# Mutational analysis of an antibody Fv against a BrnT family toxin

The surface covered by the binder is made up mostly of β-strands and loops, together with the target's amino terminus and one residue of a helix. It mixes aliphatic and aromatic side chains with charged ones. The target is a BrnT family toxin from Pseudomonadota, and the binder is an antibody Fv. All structures and outcomes described here are computed, and none has been measured.

Target sequence: MDIEYDPAKDLANLAKHGLSLARAAELDVRAYIADDRFSEPRFRLYGYIDGEACCVAGTMRGETIRVISLRRAHAKEMRRYV

Starting design: VH: DVQLQESGPGLVKPSQSLSLTCSVTGYQITDSGSQNWIRQFPGNKLEWMGYISRSGYIRYNPSLKNRVSITRDTSKNQFFLKLNSVTAEDTARYYCTRDRSRKTYWGQGTLVTVSA VL: DIVMTQSQKFMSTSVGDRVSITCKASQNFGFFRAWYQQKPGQSPKLLIYSADKLYTGVPDRFTGSGSGTDFTLTINNMKSEDLADYFCQQHGFNPKTFGAGTKLELK

Predicted starting complex, target first:
């Protein structure tokens, strides 16, 4: 999937989670959770990167996904949403 | 202009492997997007078989139960499909496609018949 | 797997009609929905991407609409060149999946 991200947020995400936001393009998406509480629509995507359960938080910017964060997903999240 | 062209044998015997090549012009397979194989059965049912991403990351349809292999040669700007242990139920028109920015570009398709 | 259901396999129509083709997805994934047109001997052609965005060169008599799990391709002022098979697709979840198709025919 086509993505974009803020380089400063990428560095922060790498420091915090050990994952570059660029890896979000590799997500094998299994679930989509919309979040309509914000003026800009946000969502979470759950799936797998190299067999690891992951969660991408993002929003739509034109034809691309703007990636806000990428982290490993907890087992209970995967059971609930996937 | 983006063009994808399938090539390979049109007739394959049962229990053998089906091998196809997709030759690409108008973009590099290392550009953004993903390279996919899709087949269409008699009766028009469409089945996504898998993709290889720009970085070489691969995903397969689980329905193919590890019979499928997708590879590429970036120096020739080509990607490939191999389907093992074919039966008559694998008779279909095989398409290579590119997904980019939520759009899909299709090749012309090539018919592969599996028959003794 | 996300099941895409096109409940109408065939639709009879006339030139000038407004035609609506429906598709239900077994789960919501709104941004990665597409509609294709396919004529005999041709590859599928993209009409609508991202649920409601018109692909380049597609006449504006084609519209995509819907939300959640239900979406619709509408053809306003049906023309003879619109007689074809129409498929919905989701390509957000793996495996990517297609509807079984709807064939438009003349009355």
């Amino acid at each position: 999937m086509d993505i974009e991200y803020d380089p400063a947020k990428d560095l922060a995400n790498l420091a915090k989670h050990g994952l570059s936001l660029a890896r979000a393009a590799e997500l094998d998406v299994r679930a989509y959770i919309a979040d309509d509480r914000f003026s800009e629509p946000r969502f979470r995507l759950y799936g797998y990167i190299d067999g690891e359960a992951c969660c991408v938080a993002g929003t739509m910017r034109g034809e691309t996904i703007r990636v806000i964060s990428l982290r490993r997903a907890h087992a209970k999240e995967m059971r609930r949403y996937v | 202009d983006v063009q994808l062209q399938e090539s390979g044998p049109g007739l394959v015997k049962p229990s053998q492997s089906l091998s196809l090549t997709c030759s690409v012009t108008g973009y590099q397979i290392t550009d953004s997007g993903s390279q996919n194989w899709i087949r269409q059965f008699p009766g028009n049912k469409l089945e996504w078989m898998g993709y290889i991403s720009r970085s070489g990351y691969i995903r397969y349809n689980p329905s193919l139960k590890n019979r499928v292999s997708i590879t590429r040669d970036t120096s020739k700007n080509q990607f490939f499909l191999k389907l093992n242990s074919v039966t008559a139920e694998d008779t279909a028109r095989y398409y290579c496609t590119r997904d980019r920015s939520r759009k899909t570009y299709w090749g012309q398709g090539t018919l592969v018949t599996v028959s003794a | 797997d996300i099941v895409m259901t096109q409940s109408q396999k065939f639709m009879s129509t006339s030139v000038g009609d407004r035609v609506s083709i429906t598709c239900k997805a077994s789960q919501n994934f709104g941004f990665f929905r597409a509609w294709y047109q396919q004529k005999p001997g041709q590859s599928p052609k993209l009409l609508i991407y991202s649920a409601d965005k018109l692909y380049t060169g597609v006449p504006d008599r084609f519209t995509g609409s819907g939300s959640g799990t239900d979406f619709t391709l509408t053809i306003n002022n049906m023309k003879s060149e619109d007689l074809a098979d129409y498929f919905c697709q989701q390509h957000g979840f793996n495996p990517k999946t297609f509807g079984a198709g709807t064939k438009l025919e003349l009355k």

Binder residues carry the prefix H: (heavy chain) or L: (light chain), and residues without a prefix belong to the target. Numbering runs sequentially along each chain and follows no antibody scheme. Each mutant is made from, and compared with, the best design so far, called the incumbent.

## 1. L:Asn94Tyr

The first mutation replaces a small amide in CDR-L3 with a large aromatic ring. The model cannot place the starting design reliably on the target, so L:Asn94 has no assignable partners. The binder with L:Asn94Tyr should bind the target less avidly than the incumbent. Its placement is also uncertain, which leaves no contacts to explain the result. The starting design is retained.

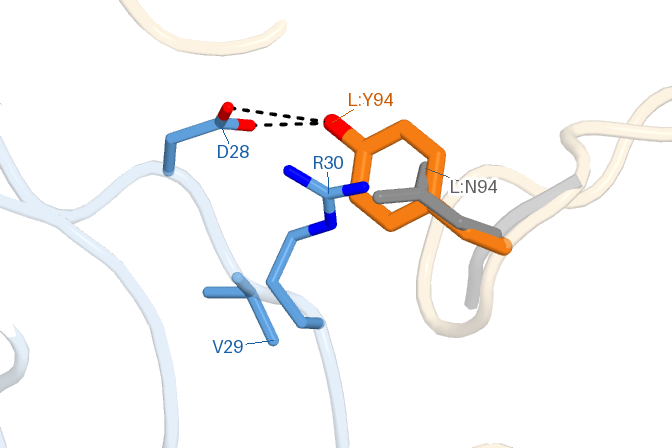
L:Asn94Tyr near target Asp28, Val29 and Arg30, with the old binder laid onto the new pose; in close-ups the old side chain is gray, the new one orange and the target's residues blue. Dashes in these pictures mark polar contacts in a single prediction; the description keeps to bonds found in a majority of the models.

## 2. H:Ser34Asp and H:Tyr57His

This mutant adds a negative charge to CDR-H1 and puts a smaller, more polar ring in CDR-H2. The contacts of both original residues are unknown. Following the two mutations, the binder is predicted to bind the target more tightly. Neither H:Asp34 nor H:His57 touches the target consistently in this model, so direct contacts do not explain the gain, and it cannot be assigned to either one. Both are carried forward.

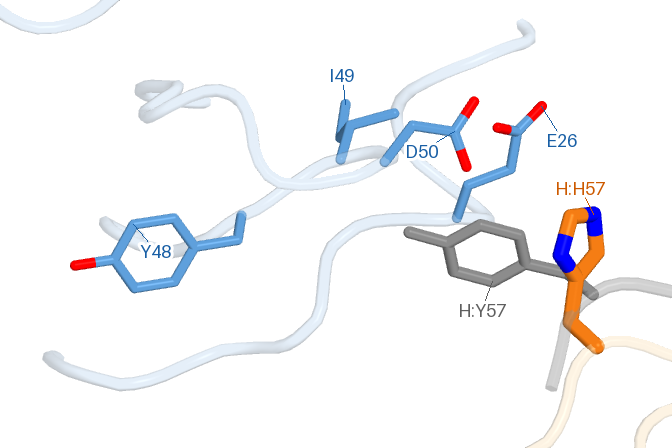
H:Tyr57His with target Glu26, Tyr48, Ile49 and Asp50.

## 3. L:Asn94Ser

L:Asn94, which in the incumbent only grazes Asp28 and Val29, is shortened to serine. The likely effect of L:Asn94Ser is that binding gets neither stronger nor weaker. Serine brushes the same residues just as lightly. The position appears to lie at the rim of the interface, where these two small polar residues are interchangeable. The incumbent keeps asparagine.

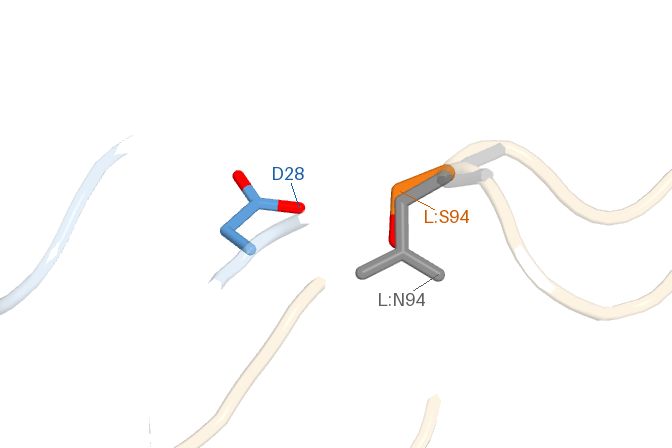
L:Asn94Ser beside target Asp28.

## 4. L:Gly92Leu

L:Gly92 in CDR-L3 has no side chain and makes only marginal contact with Val29. Carrying L:Gly92Leu, the binder forms a predicted interaction with the target that is far stronger than that of the incumbent.

The leucine settles against Val29, Tyr32 and Leu45. In CDR-L1, L:Phe32 gains contact with Tyr32 and Phe43, while L:Phe31 loses Phe43. The branched side chain probably fills a hydrophobic recess that glycine leaves empty, shielding nonpolar surface from water and helping to seat the neighbouring loop. This mutant becomes the incumbent.

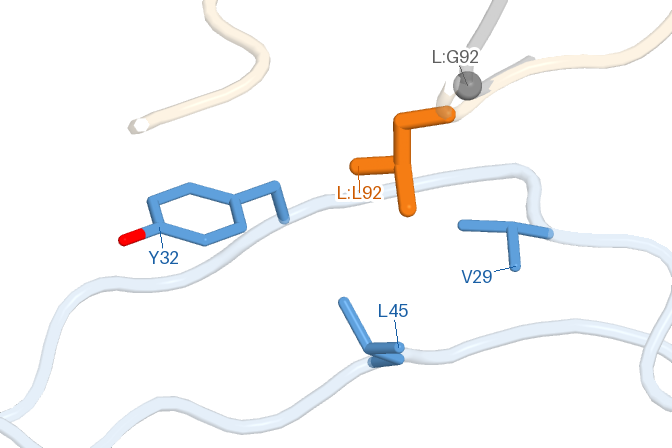
L:Gly92Leu with target Val29, Tyr32 and Leu45.

## 5. L:Leu92Phe

The leucine lying against Val29, Tyr32 and Leu45 is exchanged for a larger, flat hydrophobe. The binder with L:Leu92Phe should bind the target far less avidly than the incumbent.

Phenylalanine reaches the same residues, but contacts disappear elsewhere: L:Phe32 leaves Tyr32, H:Ser101 leaves Glu63 and H:Arg102 leaves Met60. The rigid ring may be too bulky for the recess and so displace the surrounding loops. Together with the glycine result, this suggests that size and shape matter here as well as hydrophobicity. Leucine stays.

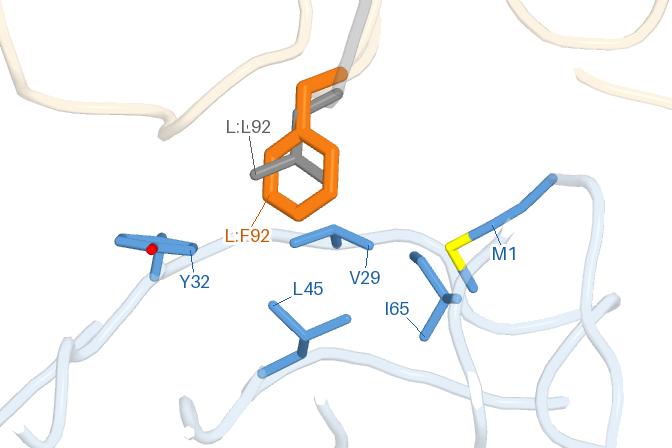
L:Leu92Phe with target Met1, Val29, Tyr32, Leu45 and Ile65.

## 6. H:Tyr51Met

H:Tyr51 in CDR-H2, which has no persistent partner on the target, is replaced by a flexible, sulfur-containing side chain. Following H:Tyr51Met, the binder is expected to bind about as tightly as the incumbent. Methionine does not engage the target either, which probably accounts for the lack of change. The mutation is not kept.

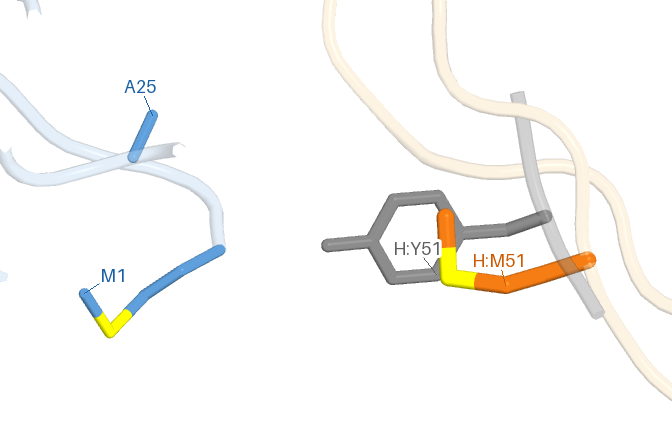
H:Tyr51Met with target Met1 and Ala25.

## 7. L:Gln27Trp

L:Gln27 in CDR-L1 forms a hydrogen bond with the backbone of Arg30, and this mutant substitutes tryptophan. The likely effect of L:Gln27Trp is that binding gets weaker. The hydrogen bond is lost, and the indole only skims Tyr32. A slender amide seems better suited to pairing with the backbone of this strand than a large ring that finds little surface to cover. Glutamine is retained.

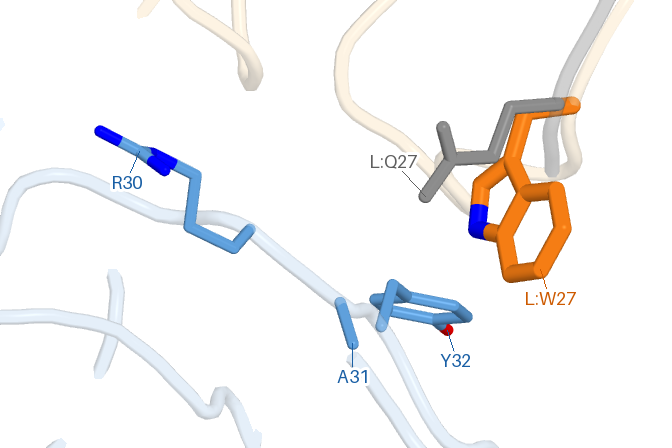
L:Gln27Trp with target Arg30, Ala31 and Tyr32.

## 8. L:Phe32Trp

L:Phe32 in CDR-L1 rests against the target's Tyr32, Phe43 and Ile65, and the mutation enlarges its ring system. Carrying L:Phe32Trp, the binder forms a modelled interaction that is stronger than that of the incumbent.

Tryptophan keeps the same partners, and the surrounding contacts shift. L:Phe31 regains Phe43, and the backbone of H:Gly33 forms a hydrogen bond with Asp2. H:Arg102 comes to lie against Ile65, while it and H:Ser101 stop packing against Glu63. The broader indole plausibly covers this aromatic and aliphatic patch more completely, although the rearrangements may also contribute. The mutation is carried forward.

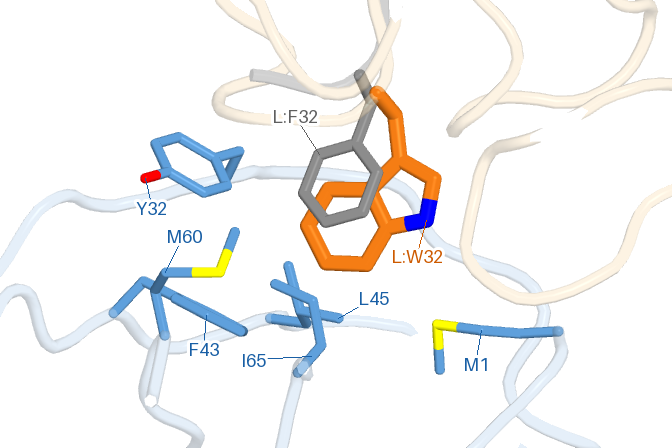
L:Phe32Trp with target Met1, Tyr32, Phe43, Leu45, Met60 and Ile65.

## 9. H:His57Phe

In the present incumbent, H:His57 lies against Glu26 on the target's helix. Phenylalanine preserves a ring but removes its polar nitrogens. The binder with H:His57Phe should bind about as avidly as the incumbent. The new ring also rests on Glu26, and L:Phe31 loses Pro41 at no evident cost. The contact with Glu26 therefore seems not to depend on histidine's polarity. Histidine stays.

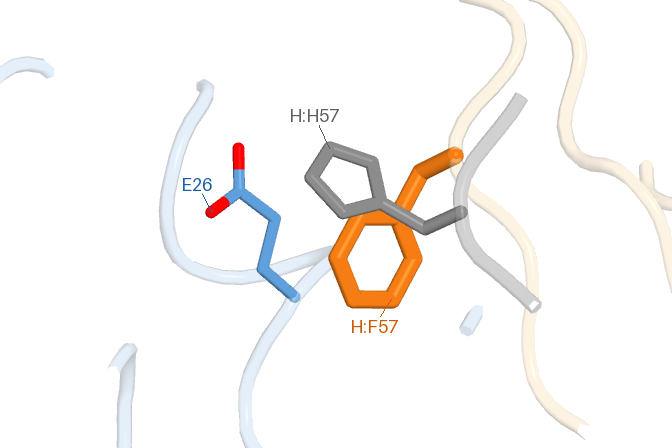
H:His57Phe beside target Glu26.

## 10. H:His57Phe and H:Asp99Asn

The same exchange beside Glu26 is combined with removal of a charge at H:Asp99, a CDR-H3 residue with no regular target contact. Following both mutations, the binder is predicted to bind about as tightly as the incumbent. H:Phe57 again meets Glu26, H:Asn99 stays out of the interface, and L:Trp32 picks up Met1. Since H:His57Phe alone is neutral, the charge at H:99 appears to matter little. Neither mutation is kept.

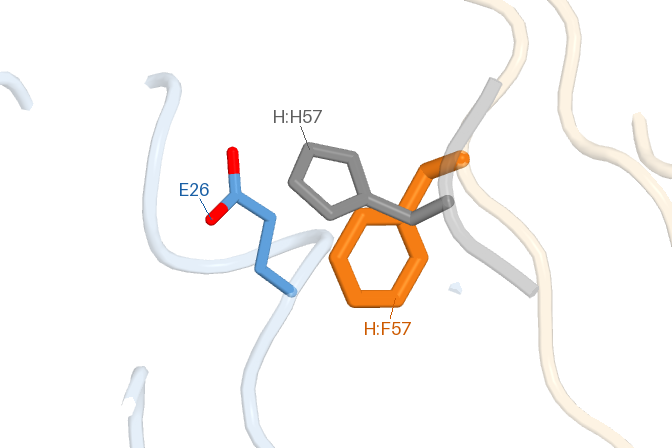
H:His57Phe, one mutation of the pair, beside target Glu26.

## 11. L:Trp32Met

L:Trp32, which covers Tyr32, Phe43 and Ile65, is replaced by a narrower, flexible hydrophobe. The likely effect of L:Trp32Met is that binding gets much weaker.

Methionine holds no lasting contact with the target. L:Leu92 also loses Leu45, and H:Arg102 moves from Ile65 to Glu63. A new contact between L:Phe93 and Tyr32 does not make up the difference. The predicted order of tryptophan, then phenylalanine, then methionine suggests that this patch needs a broad aromatic face, which may also support the packing around it. Tryptophan is retained.

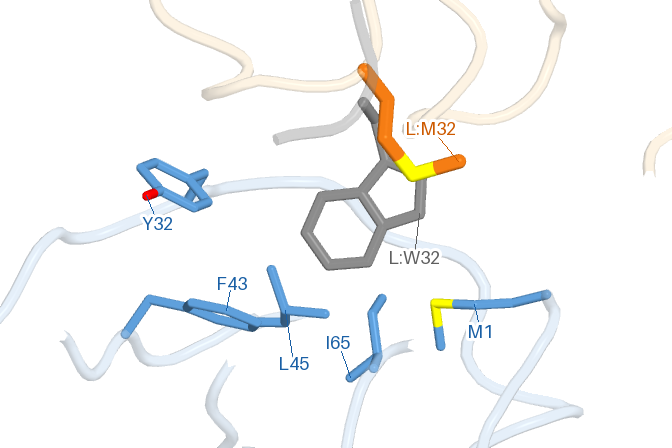
L:Trp32Met with target Met1, Tyr32, Phe43, Leu45 and Ile65.

## 12. H:Asp34Trp and H:Arg59Gln

H:Asp34 now lightly touches Met1 and Asp2, and H:Arg59 in CDR-H2 forms a hydrogen bond with the backbone of Glu26. Both are replaced by uncharged residues. Carrying these mutations, the binder forms a predicted interaction that is far weaker than that of the incumbent.

H:Trp34 lies against Met1, and H:Gln59 contacts Asp28 without the bond to Glu26. H:Ser101 gains a hydrogen bond to Asp2 and H:Arg102 gains Glu63, but both H:Arg102 and L:Phe31 lose Ile65. Crowding at the target's amino terminus could be responsible, as could the loss of arginine's reach and positive charge near acidic residues. The mutant does not separate these possibilities, and the incumbent stands.

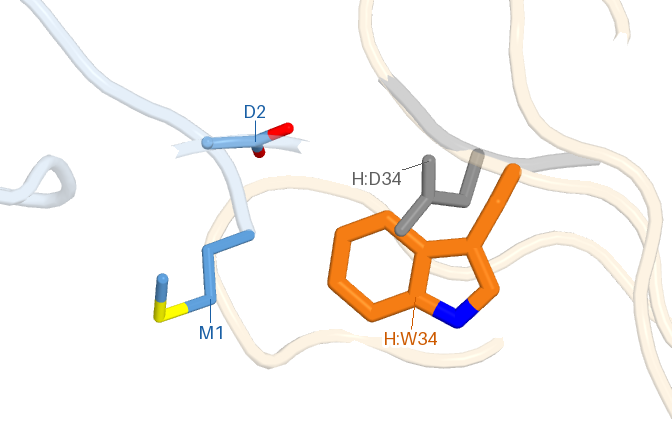
H:Asp34Trp with target Met1 and Asp2.

## 13. L:Phe31Pro

L:Phe31 in CDR-L1 spans Pro41, Phe43, Met60 and Ile65. Proline is much smaller and restricts the backbone. The binder with L:Phe31Pro should bind less avidly than the incumbent.

Of the original partners proline keeps only Met60, though it adds Tyr32. L:Leu92 loses Leu45 and H:Arg102 loses Ile65. CDR-H3 gains contacts with Glu63 and a hydrogen bond from H:Arg102 to the backbone of Gly62. These gains apparently fail to offset the hydrophobic surface left uncovered, and phenylalanine stays.

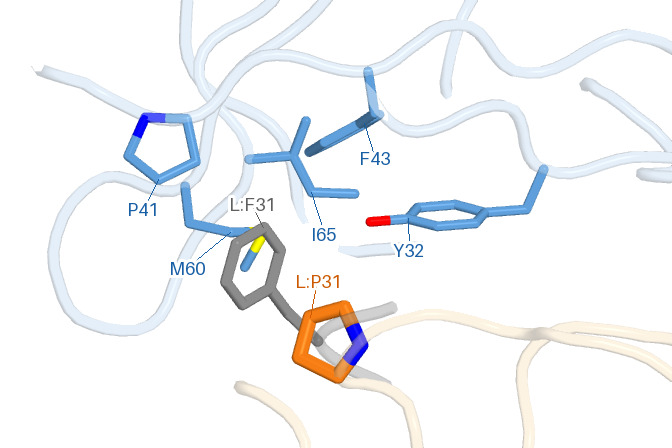
L:Phe31Pro with target Tyr32, Pro41, Phe43, Met60 and Ile65.

## 14. L:Phe31Ile

The same ring, in contact with Pro41, Phe43, Met60 and Ile65, is changed to a branched aliphatic side chain. Following L:Phe31Ile, the binder is expected to bind less tightly.

Isoleucine reaches only Met60, which L:Trp32 now touches too. H:Arg102 again trades Ile65 for Glu63, and the hydrogen bonds from H:Gly33 to Asp2 and from L:Gln27 to Arg30 are lost. Isoleucine lacks proline's backbone-closing ring yet also falls short, so the shared cause is probably the loss of phenylalanine's reach and flat face. The incumbent is unchanged.

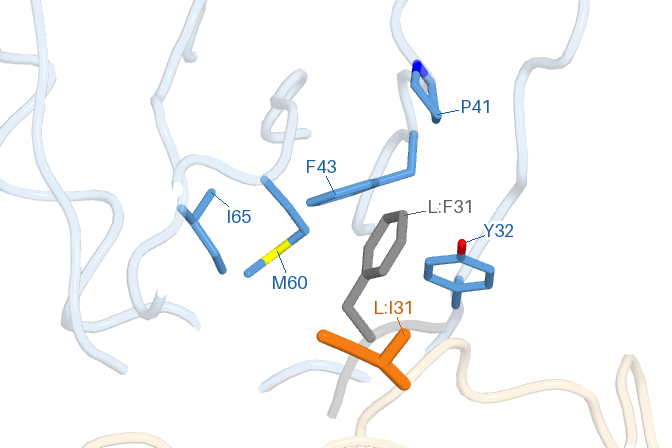
L:Phe31Ile with target Tyr32, Pro41, Phe43, Met60 and Ile65.

## 15. H:His57Phe and L:Leu54Arg

The exchange of H:His57 beside Glu26 is paired with a new positive charge at L:Leu54, a CDR-L2 residue that does not regularly meet the target. The likely effect of the pair is that binding gets neither stronger nor weaker. H:Phe57 keeps Glu26 and H:Arg59 adds contact with Asp28. L:Arg54 finds no partner, which probably explains why its charge makes little difference. Neither mutation is adopted.

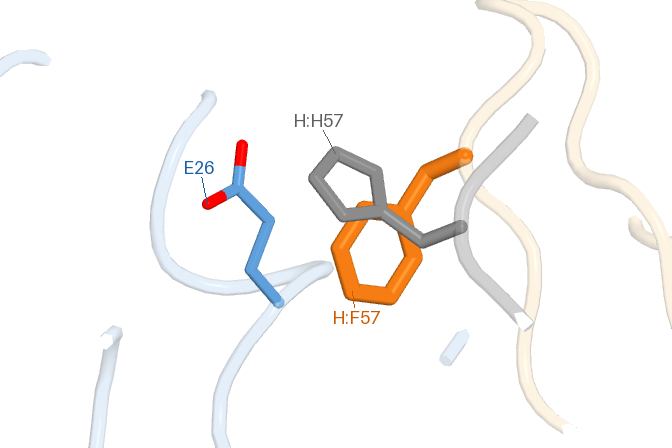
H:His57Phe, which accompanies L:Leu54Arg, beside target Glu26.

## Final design

The best design overall is mutant 8, which carries H:Ser34Asp, H:Tyr57His, L:Gly92Leu and L:Phe32Trp. It is predicted to bind far more strongly than the starting design, and its interface is modelled with confidence.

Final sequence: VH: DVQLQESGPGLVKPSQSLSLTCSVTGYQITDSGDQNWIRQFPGNKLEWMGYISRSGHIRYNPSLKNRVSITRDTSKNQFFLKLNSVTAEDTARYYCTRDRSRKTYWGQGTLVTVSA VL: DIVMTQSQKFMSTSVGDRVSITCKASQNFGFWRAWYQQKPGQSPKLLIYSADKLYTGVPDRFTGSGSGTDFTLTINNMKSEDLADYFCQQHLFNPKTFGAGTKLELK

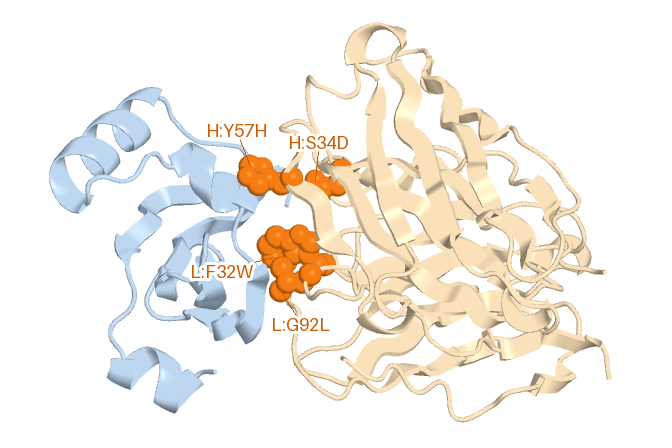
The whole final complex, with the target pale blue, the binder pale orange and the side chains that differ from the start shown as orange spheres.

## What the target wants from a binder

The predictions favor a close-fitting hydrophobic core supplied by the light chain. L:92 needs a medium-sized aliphatic side chain, leucine among those tried, against Val29, Tyr32 and Leu45. L:32 needs a broad aromatic, preferably tryptophan, over Tyr32, Phe43 and Ile65. L:31 does best with phenylalanine across Pro41, Phe43, Met60 and Ile65. L:Phe93 extends this surface along Val29, Arg30 and Ala31, and L:Asn28 adjoins Tyr32, though neither is mutated here.

Polar contacts surround the core. The predictions favor keeping L:Gln27 bonded to the backbone of Arg30 and, less certainly, H:Arg59 to that of Glu26. Asp2 forms a salt bridge with H:Arg100 and hydrogen bonds with the backbones of H:Gly33 and H:Ser101. Glu63 bonds to the framework residue L:Tyr49 and, through its backbone, to H:Arg102, which also lies against Ile65. The individual contributions of these contacts at Asp2 and Glu63 are untested.

The substitutions to avoid are glycine or phenylalanine at L:92, smaller non-aromatic residues at L:31 or L:32, tryptophan at L:27, and the combination of H:Trp34 with H:Gln59. Tyrosine at L:94 is also disfavored, though only in a design whose placement is uncertain. The other exchanges at the rim or outside the interface, H:Tyr51Met, H:His57Phe, H:Asp99Asn, L:Leu54Arg and L:Asn94Ser, are tolerated but bring no predicted gain.